# Mutations in a minibinder against PilT

The target was the twitching motility protein PilT from Hyphomicrobiales.

Target sequence: MARLLDTHIFIALVEERFEDLPAAIRQEVESSNHDLYLSVASLWEISIKWRLGKLPLKSGIYDLPNAAKRAGITLLAINEHHALADVDPEPPTRDPFDRILLAQCLVENMKLITIDTALIDHPLSATASRP

Starting binder sequence: QSRLFRGSPPVRAVLHFHLPLVFAARYVEGRRAGDREATRGYRPEAYTRRPLRRAYRRYLRALRRRGLRRDPAARASAAAMRRLIALA

This is the structural model for those sequences.
Amino acid sequence: MARLLDTHIFIALVEERFEDLPAAIRQEVESSNHDLYLSVASLWEISIKWRLGKLPLKSGIYDLPNAAKRAGITLLAINEHHALADVDPEPPTRDPFDRILLAQCLVENMKLITIDTALIDHPLSATASRP
Amino acid sequence: QSRLFRGSPPVRAVLHFHLPLVFAARYVEGRRAGDREATRGYRPEAYTRRPLRRAYRRYLRALRRRGLRRDPAARASAAAMRRLIALA
């Protein structure tokens, strides 16, 4: 099944903080039944935060795309359908990076792996709780 | 391109231990070759022997917890990590 990593999950993977994530999230990433994707939007968010000094990285930021590919994570470009999609139900966030990730999940028929408590119950979240 | 990690990662279950090895290999090989572009954006202090030994120990523990110590790809990655530490 196709899974889109949110930006925080990807940072945790590359910066050796993955074991600090909740077990359900770790299981989603570790499952061999899942095809993992990383959005170009996440790379853009990382670039912005790193330039502003808000994201300390040990790893070389310019090697992030190749490292993801080496790990079997597929990079997902943004297209006009992603940019214009109406996400329903309306996500409870105004963060444009979260919104474009959800739009990509909708258009590409994926689920988002996220730890954001505002998003974990959204139907596009991979770890949405059962009723 | 990294000589140290030509094979595939052993399994998805150790993915988060493998990614730091990819960065470490890229940085250490680039530094030894005098390749400024290969080392651009790295924090050099994270890639000295002591931090690399810690990452290696985490990788070995992850393999043990998952029963992967004898997997051929996992052993190749462990050998590559030992070489990387020696080069650091």

Every structure described here, and every gain, loss or lack of change, was computed rather than measured.

## Step 1: F23N

Phe23, in the binder's first helix, lay against target Val14, Ser59, Asp63, Leu64 and Ala67. Replacing it with asparagine was predicted to weaken binding. Asn23 formed a hydrogen bond to target Arg70 but gave up the ring's packing, and binder Tyr42 lost its hold on target Asp63. A small polar side chain probably covered this partly hydrophobic patch poorly.

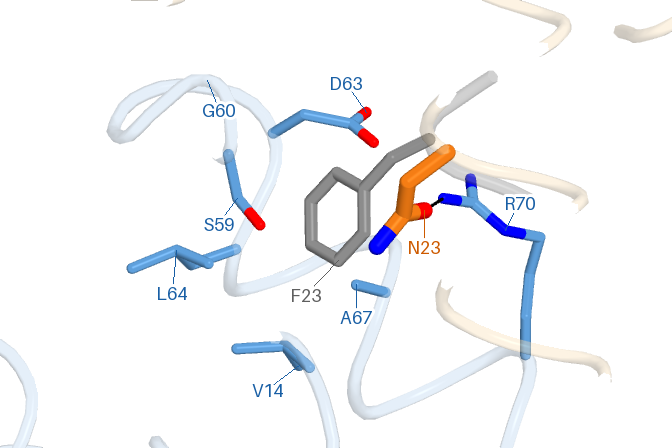
F23N, with the old side chain gray, the new one orange, and target Val14, Ser59, Gly60, Asp63, Leu64, Ala67 and Arg70 blue. Dashes in these pictures mark polar contacts in a single prediction; the description keeps to bonds found in a majority of the models.

## Step 2: F5Q, A13K and F23G

In the parent, still the starting binder, Phe5 made a backbone hydrogen bond to target Arg70, Ala13 grazed target Glu30, and Phe23 covered the patch around target Leu64. Predicted affinity fell sharply with these mutations. The variant could not be placed reliably, so lost packing at position 23 was only one plausible cause.

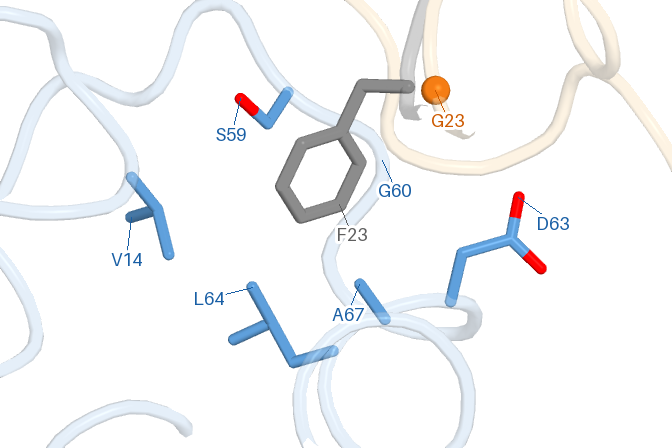
F23G overlaid on the parent's pose, near target Val14, Asp63, Leu64 and Ala67.

## Step 3: L19W

Leu19, a helical turn from Phe23 in the binder, touched target Leu13, Ala67 and Ala71. Tryptophan here was expected to enhance affinity, and the variant became the parent. Trp19 kept target Leu13 and Ala71 and reached Phe10, Val14 and Ile73, suggesting a benefit from burying more hydrophobic surface.

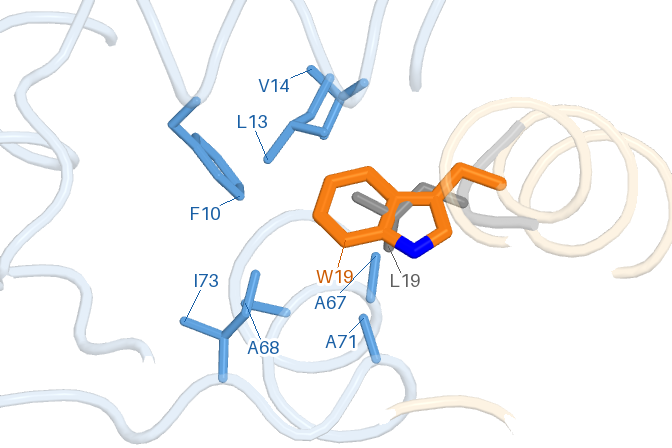
L19W among target Phe10, Leu13, Val14, Ala67, Ala68, Ala71 and Ile73.

## Step 4: F5H, L15I and R40W

Binder Phe5 rested on target Arg70, Leu15 on target Ala71, and Arg40 on target Tyr62, to which it also hydrogen-bonded. The triple mutant was far inferior by the score. It yielded no trustworthy pose, and the loss could not be assigned to any one mutation.

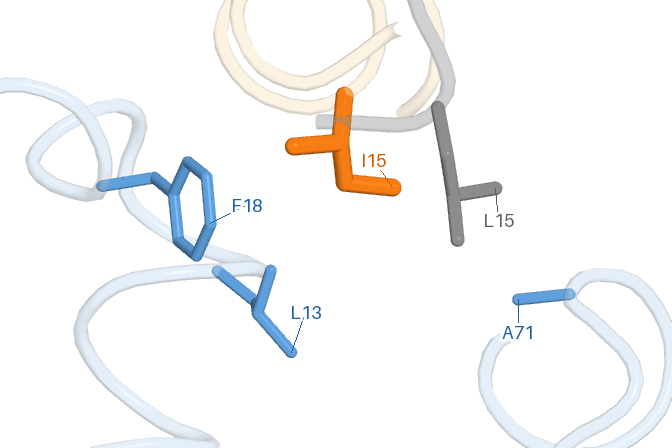
L15I superimposed on the parent's pose, with target Leu13, Phe18 and Ala71.

## Step 5: A55F

Ala55, in the binder's second helix, had no consistent contact with the target. Phenylalanine in its place was predicted to weaken binding greatly. The complex's arrangement became uncertain, leaving no contacts to explain why.

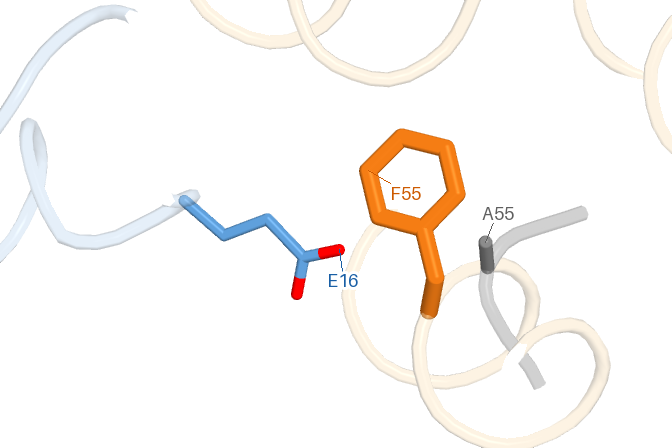
A55F with target Glu16.

## Step 6: R12A, L15E and R43G

The binder's loop residue Arg12 hydrogen-bonded to the backbone of target Val29 and touched target Glu30 and Leu36. Binder Leu15 and Arg43 met target Ala71 and Lys58, respectively. Together, the mutations were expected to reduce affinity severely. No dependable pose emerged, but removing long loop side chains or putting a charge against a hydrophobic surface could each have been costly.

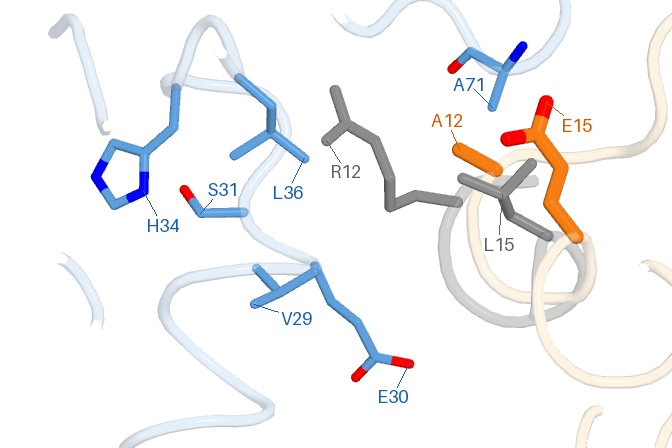
R12A and L15E overlaid on the parent's pose, with target Val29, Glu30, Ser31, His34, Leu36 and Ala71.

## Step 7: F23L

Binder Phe23 still contacted target Val14, Ser59, Asp63, Leu64 and Ala67. With leucine there, predicted affinity rose, and F23L was carried forward alongside L19W. Leu23 touched only target Ser59 and Ala67, but binder Trp19 and Val22 gained contact with that alanine, and binder Gly41 formed a backbone hydrogen bond with target Gly60. A smaller residue that stayed hydrophobic may have let its neighbors settle closer.

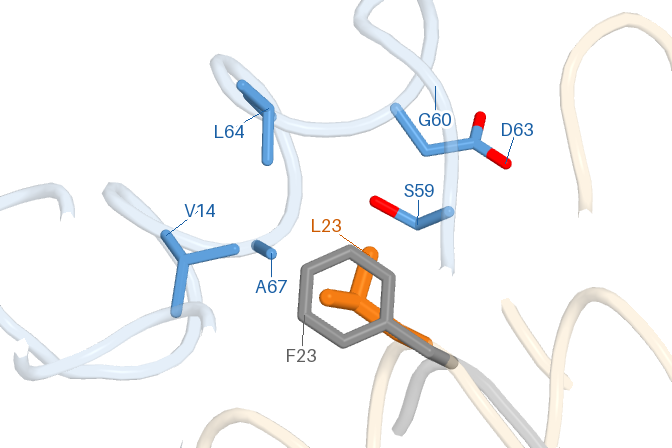
F23L beside target Val14, Ser59, Gly60, Asp63, Leu64 and Ala67.

## Step 8: R12M, A38S and R65I

Binder Arg12 touched target Glu30 and hydrogen-bonded to the target backbone at Ser31 and His34. Binder Ala38 and Arg65 only brushed target Asp63 and Glu19, respectively. This combination was predicted to weaken binding substantially. Met12 and Ile65 made no lasting contacts, while Ser38 stayed marginal. Methionine cannot donate arginine's side-chain hydrogen bonds, a likely contributor that this step did not isolate.

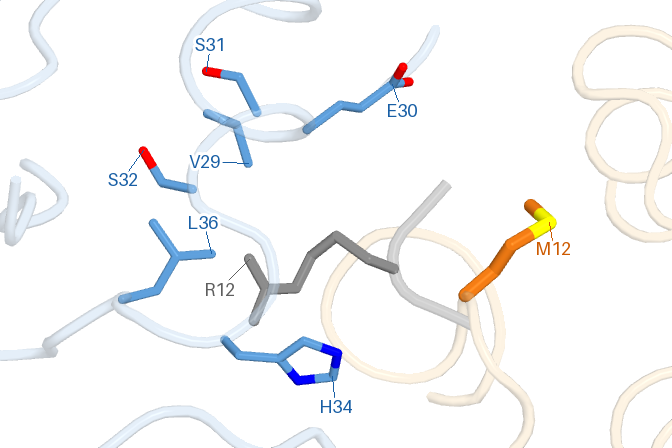
R12M with target Val29, Glu30, Ser31, Ser32, His34 and Leu36.

## Step 9: Q1V

Gln1, at the binder's N terminus, had no regular partner on the target. The valine variant was inferior by the score. Val1 skimmed target Arg70, while binder Val22 lost target Ala67 and Arg70, and binder Arg12 lost target Glu30. Other contacts formed elsewhere, so the cause remained unclear.

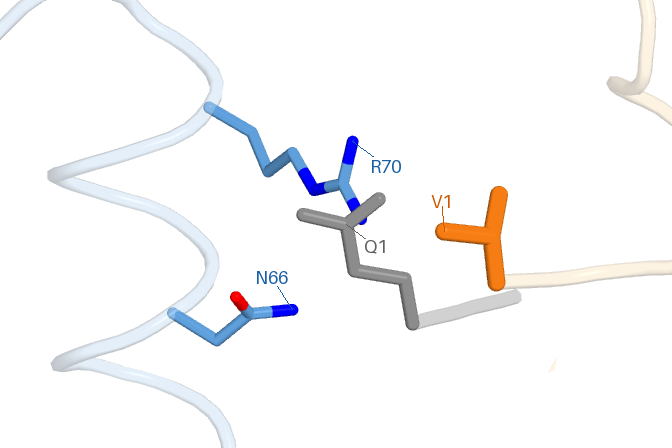
Q1V near target Asn66 and Arg70.

## Step 10: A55F

In the parent carrying Trp19 and Leu23, Ala55 lay just within reach of target Glu16. Predicted affinity fell steeply when it became phenylalanine. As in step 5, there was no reliable structure to interpret.

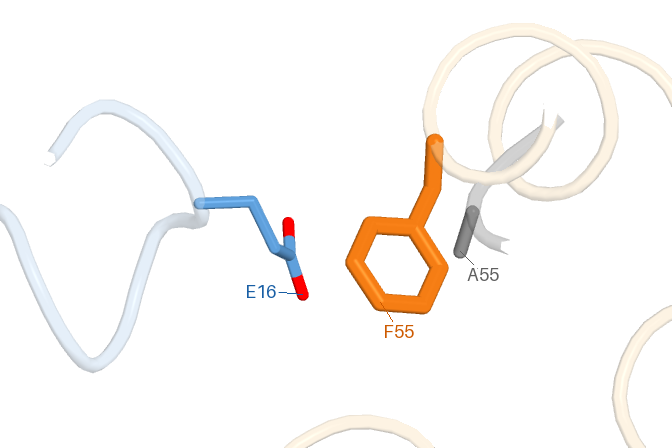
A55F shown with target Glu16.

## Step 11: Y47A

Tyr47, in a binder loop, leaned on target Lys58. Trimming it to alanine was expected to reduce affinity greatly, and the binder's placement became uncertain. An aromatic ring can lie along lysine's hydrocarbon chain, and this one may also have supported its own loop.

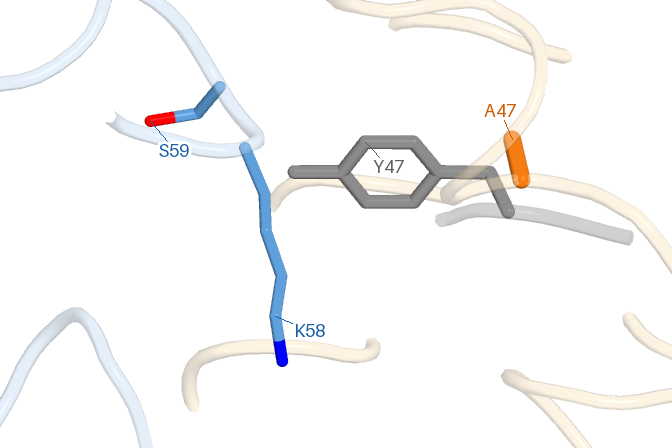
Y47A with target Lys58 and Ser59.

## Step 12: F5E, R58N and R66D

Binder Phe5 contacted target Arg70, while Arg58 and Arg66 in the binder's second helix formed salt bridges with target Glu16 and Glu30, respectively. By the score, the variant was far inferior. None of the new residues kept a stable target contact. Losing the bridges and adding negative charge near an acidic surface probably hurt, although these effects were not separated.

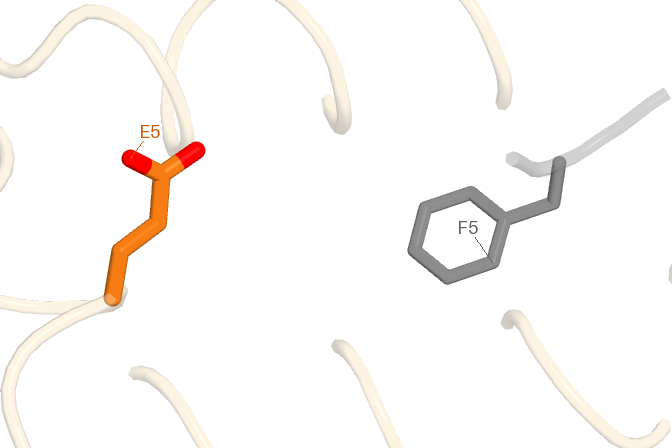
F5E, with the parent overlaid on the new pose and no target residue near enough to draw.

## Step 13: W19I

Binder Trp19 spanned target Phe10, Leu13, Val14, Ala67, Ala68, Ala71 and Ile73. Isoleucine was predicted to strengthen binding greatly, and this variant became the parent. Ile19 retained target Leu13, Val14, Ala67 and Ala71, and binder Leu23 gained target Leu64. Both tryptophan and isoleucine reached target Val14, which the original leucine had not. Isoleucine did so with less bulk, perhaps seating the helix better.

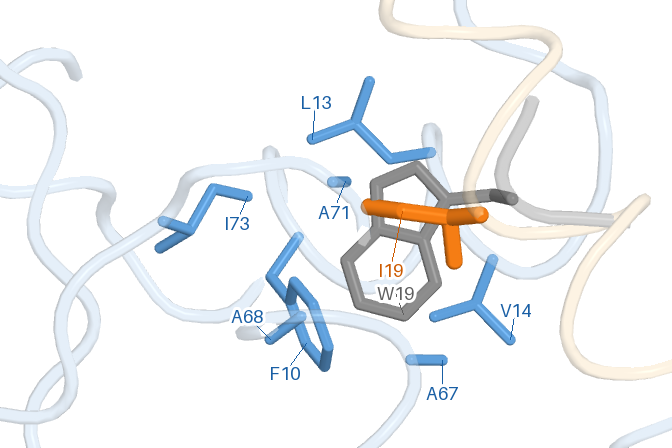
W19I among target Phe10, Leu13, Val14, Ala67, Ala68, Ala71 and Ile73.

## Step 14: P20Y, V22F and Y42W

In the binder's first helix, Pro20 met target Glu16, and Val22 met target Ala67 and Arg70. Binder Tyr42 lay on target Ser59 and Asp63, hydrogen-bonding to the latter. Enlarging all three brought a large fall in predicted affinity. The new rings kept those neighbors, but Trp42 lacked the hydrogen bond, and the backbone link from binder Gly41 to target Gly60 vanished. The combined bulk may have displaced the loop.

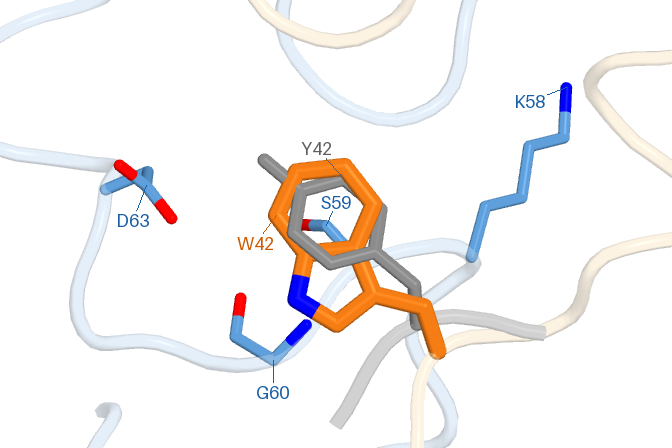
Y42W beside target Lys58, Ser59, Gly60 and Asp63.

## Step 15: F5L

Phe5, in the binder's N-terminal loop, made a backbone hydrogen bond to target Arg70. Leucine left predicted affinity essentially unchanged, and the parent was kept. Leu5 only grazed that arginine, while binder Arg58 gained a hydrogen bond to the backbone of target Glu16. The aromatic ring appeared dispensable.

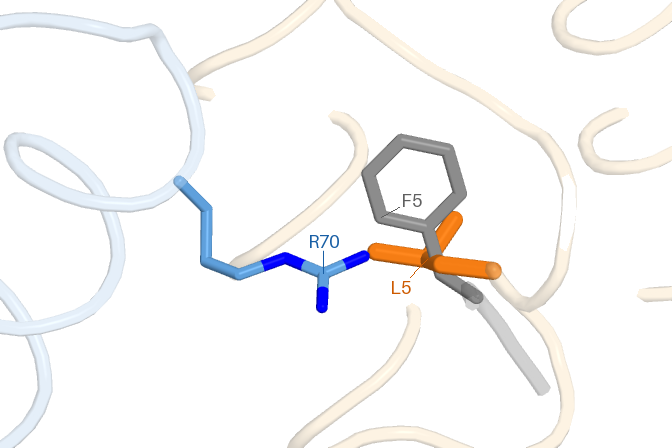
F5L near target Arg70.

## Step 16: F5L, S8V and A55F

Binder Phe5 had its backbone bond to target Arg70, Ser8 had no persistent target contact, and Ala55 lightly touched target Glu16. The three mutations were expected to enhance affinity, and all were carried forward. Leu5 stayed peripheral and Val8 found no stable partner, but Phe55 packed against target Glu16. Binder His16 gained a hydrogen bond to target Glu19, and binder Arg43 reached target Pro56.

A55F alone had fared badly in parents containing Trp19. Ile19 or the accompanying mutations may have helped accommodate the ring, but no variant distinguished these possibilities.

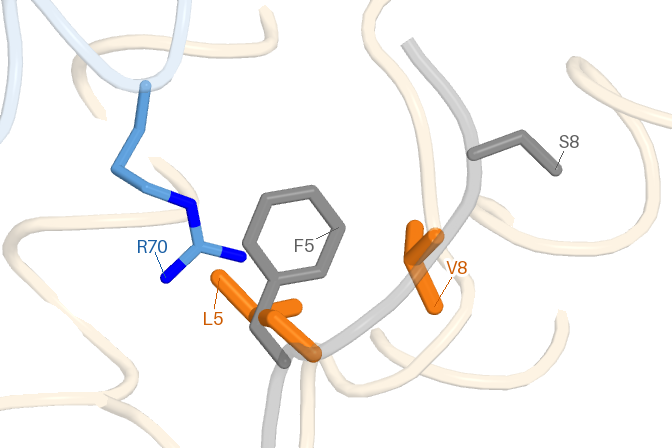
F5L and S8V with target Arg70.

## Step 17: R12L, L23Y and G41F

Binder Arg12 hydrogen-bonded to the target backbone at Val29, Ser31 and His34. Binder Leu23 covered target Ser59, Asp63, Leu64 and Ala67, and Gly41 paired with target Gly60. Mutating them together was predicted to weaken binding considerably. Leu12 lost the hydrogen bonds, and Tyr23 exchanged target Leu64 for Val14. Phe41 kept the backbone pairing and added target Trp50 and Tyr62, apparently too little to compensate.

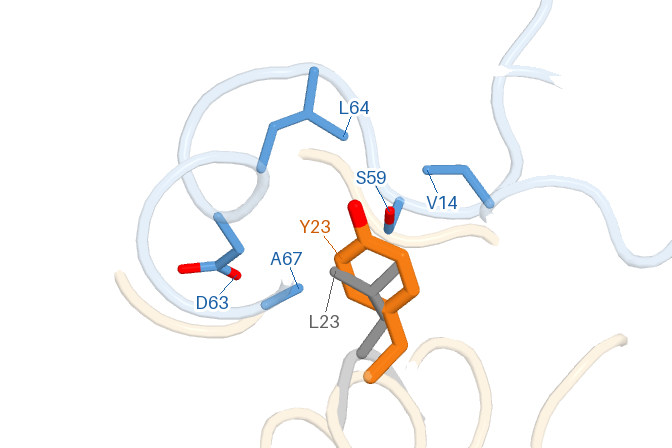
L23Y beside target Val14, Ser59, Asp63, Leu64 and Ala67.

## Step 18: R40L

The binder's loop residue Arg40 both lay against and hydrogen-bonded to target Tyr62. The leucine variant was about equal by the score, so the parent stayed. Leu40 preserved the packing alone, suggesting that the hydrogen bond added little.

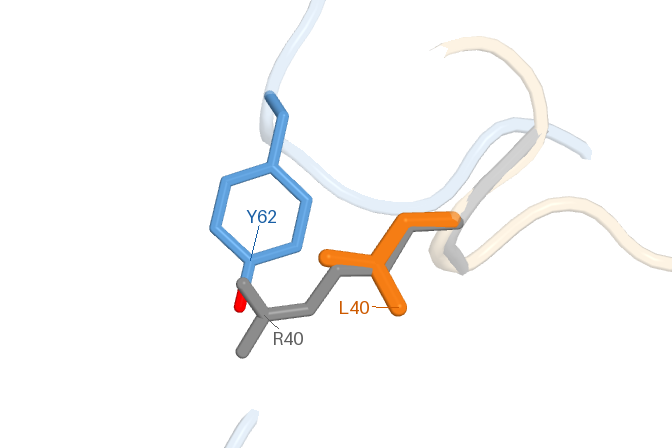
R40L beside target Tyr62.

## The final design

The best design came from step 16. It carried F5L, S8V, L19I, F23L and A55F, and was far superior to the start by the score.

Final sequence: QSRLLRGVPPVRAVLHFHIPLVLAARYVEGRRAGDREATRGYRPEAYTRRPLRRFYRRYLRALRRRGLRRDPAARASAAAMRRLIALA

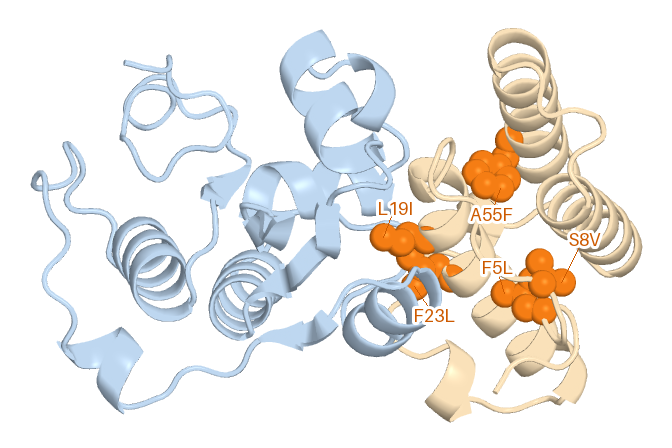
The final complex, with the target pale blue, the binder pale orange, and side chains that differ from the start as orange spheres.

## What this target wants from a binder

The predictions favored medium-sized hydrophobic side chains on the binder's first helix: isoleucine at 19 against target Leu13, Val14, Ala67 and Ala71, and leucine at 23 beside target Leu64 and Ala67. Single mutations supported both choices, and fit seemed to matter more than size.

Around this core, the favored designs kept binder Arg12 bonded to the target backbone, Gly41 paired with target Gly60, Tyr42 bonded to target Asp63, and Tyr47 against target Lys58. Binder Arg58, Arg65 and Arg66 complemented target Glu16, Glu19 and Glu30. Of these positions only 47 was mutated alone, so the other preferences were less certain. Binder positions 5 and 40 tolerated leucine, while the outcome with phenylalanine at 55 depended on the surrounding sequence.

The predictions argued against a small polar residue at binder position 23 and against trimming Tyr47. More tentatively, they disfavored replacing Arg12, stripping positive charge from the second helix, or crowding positions 20, 22 and 42 together with larger rings.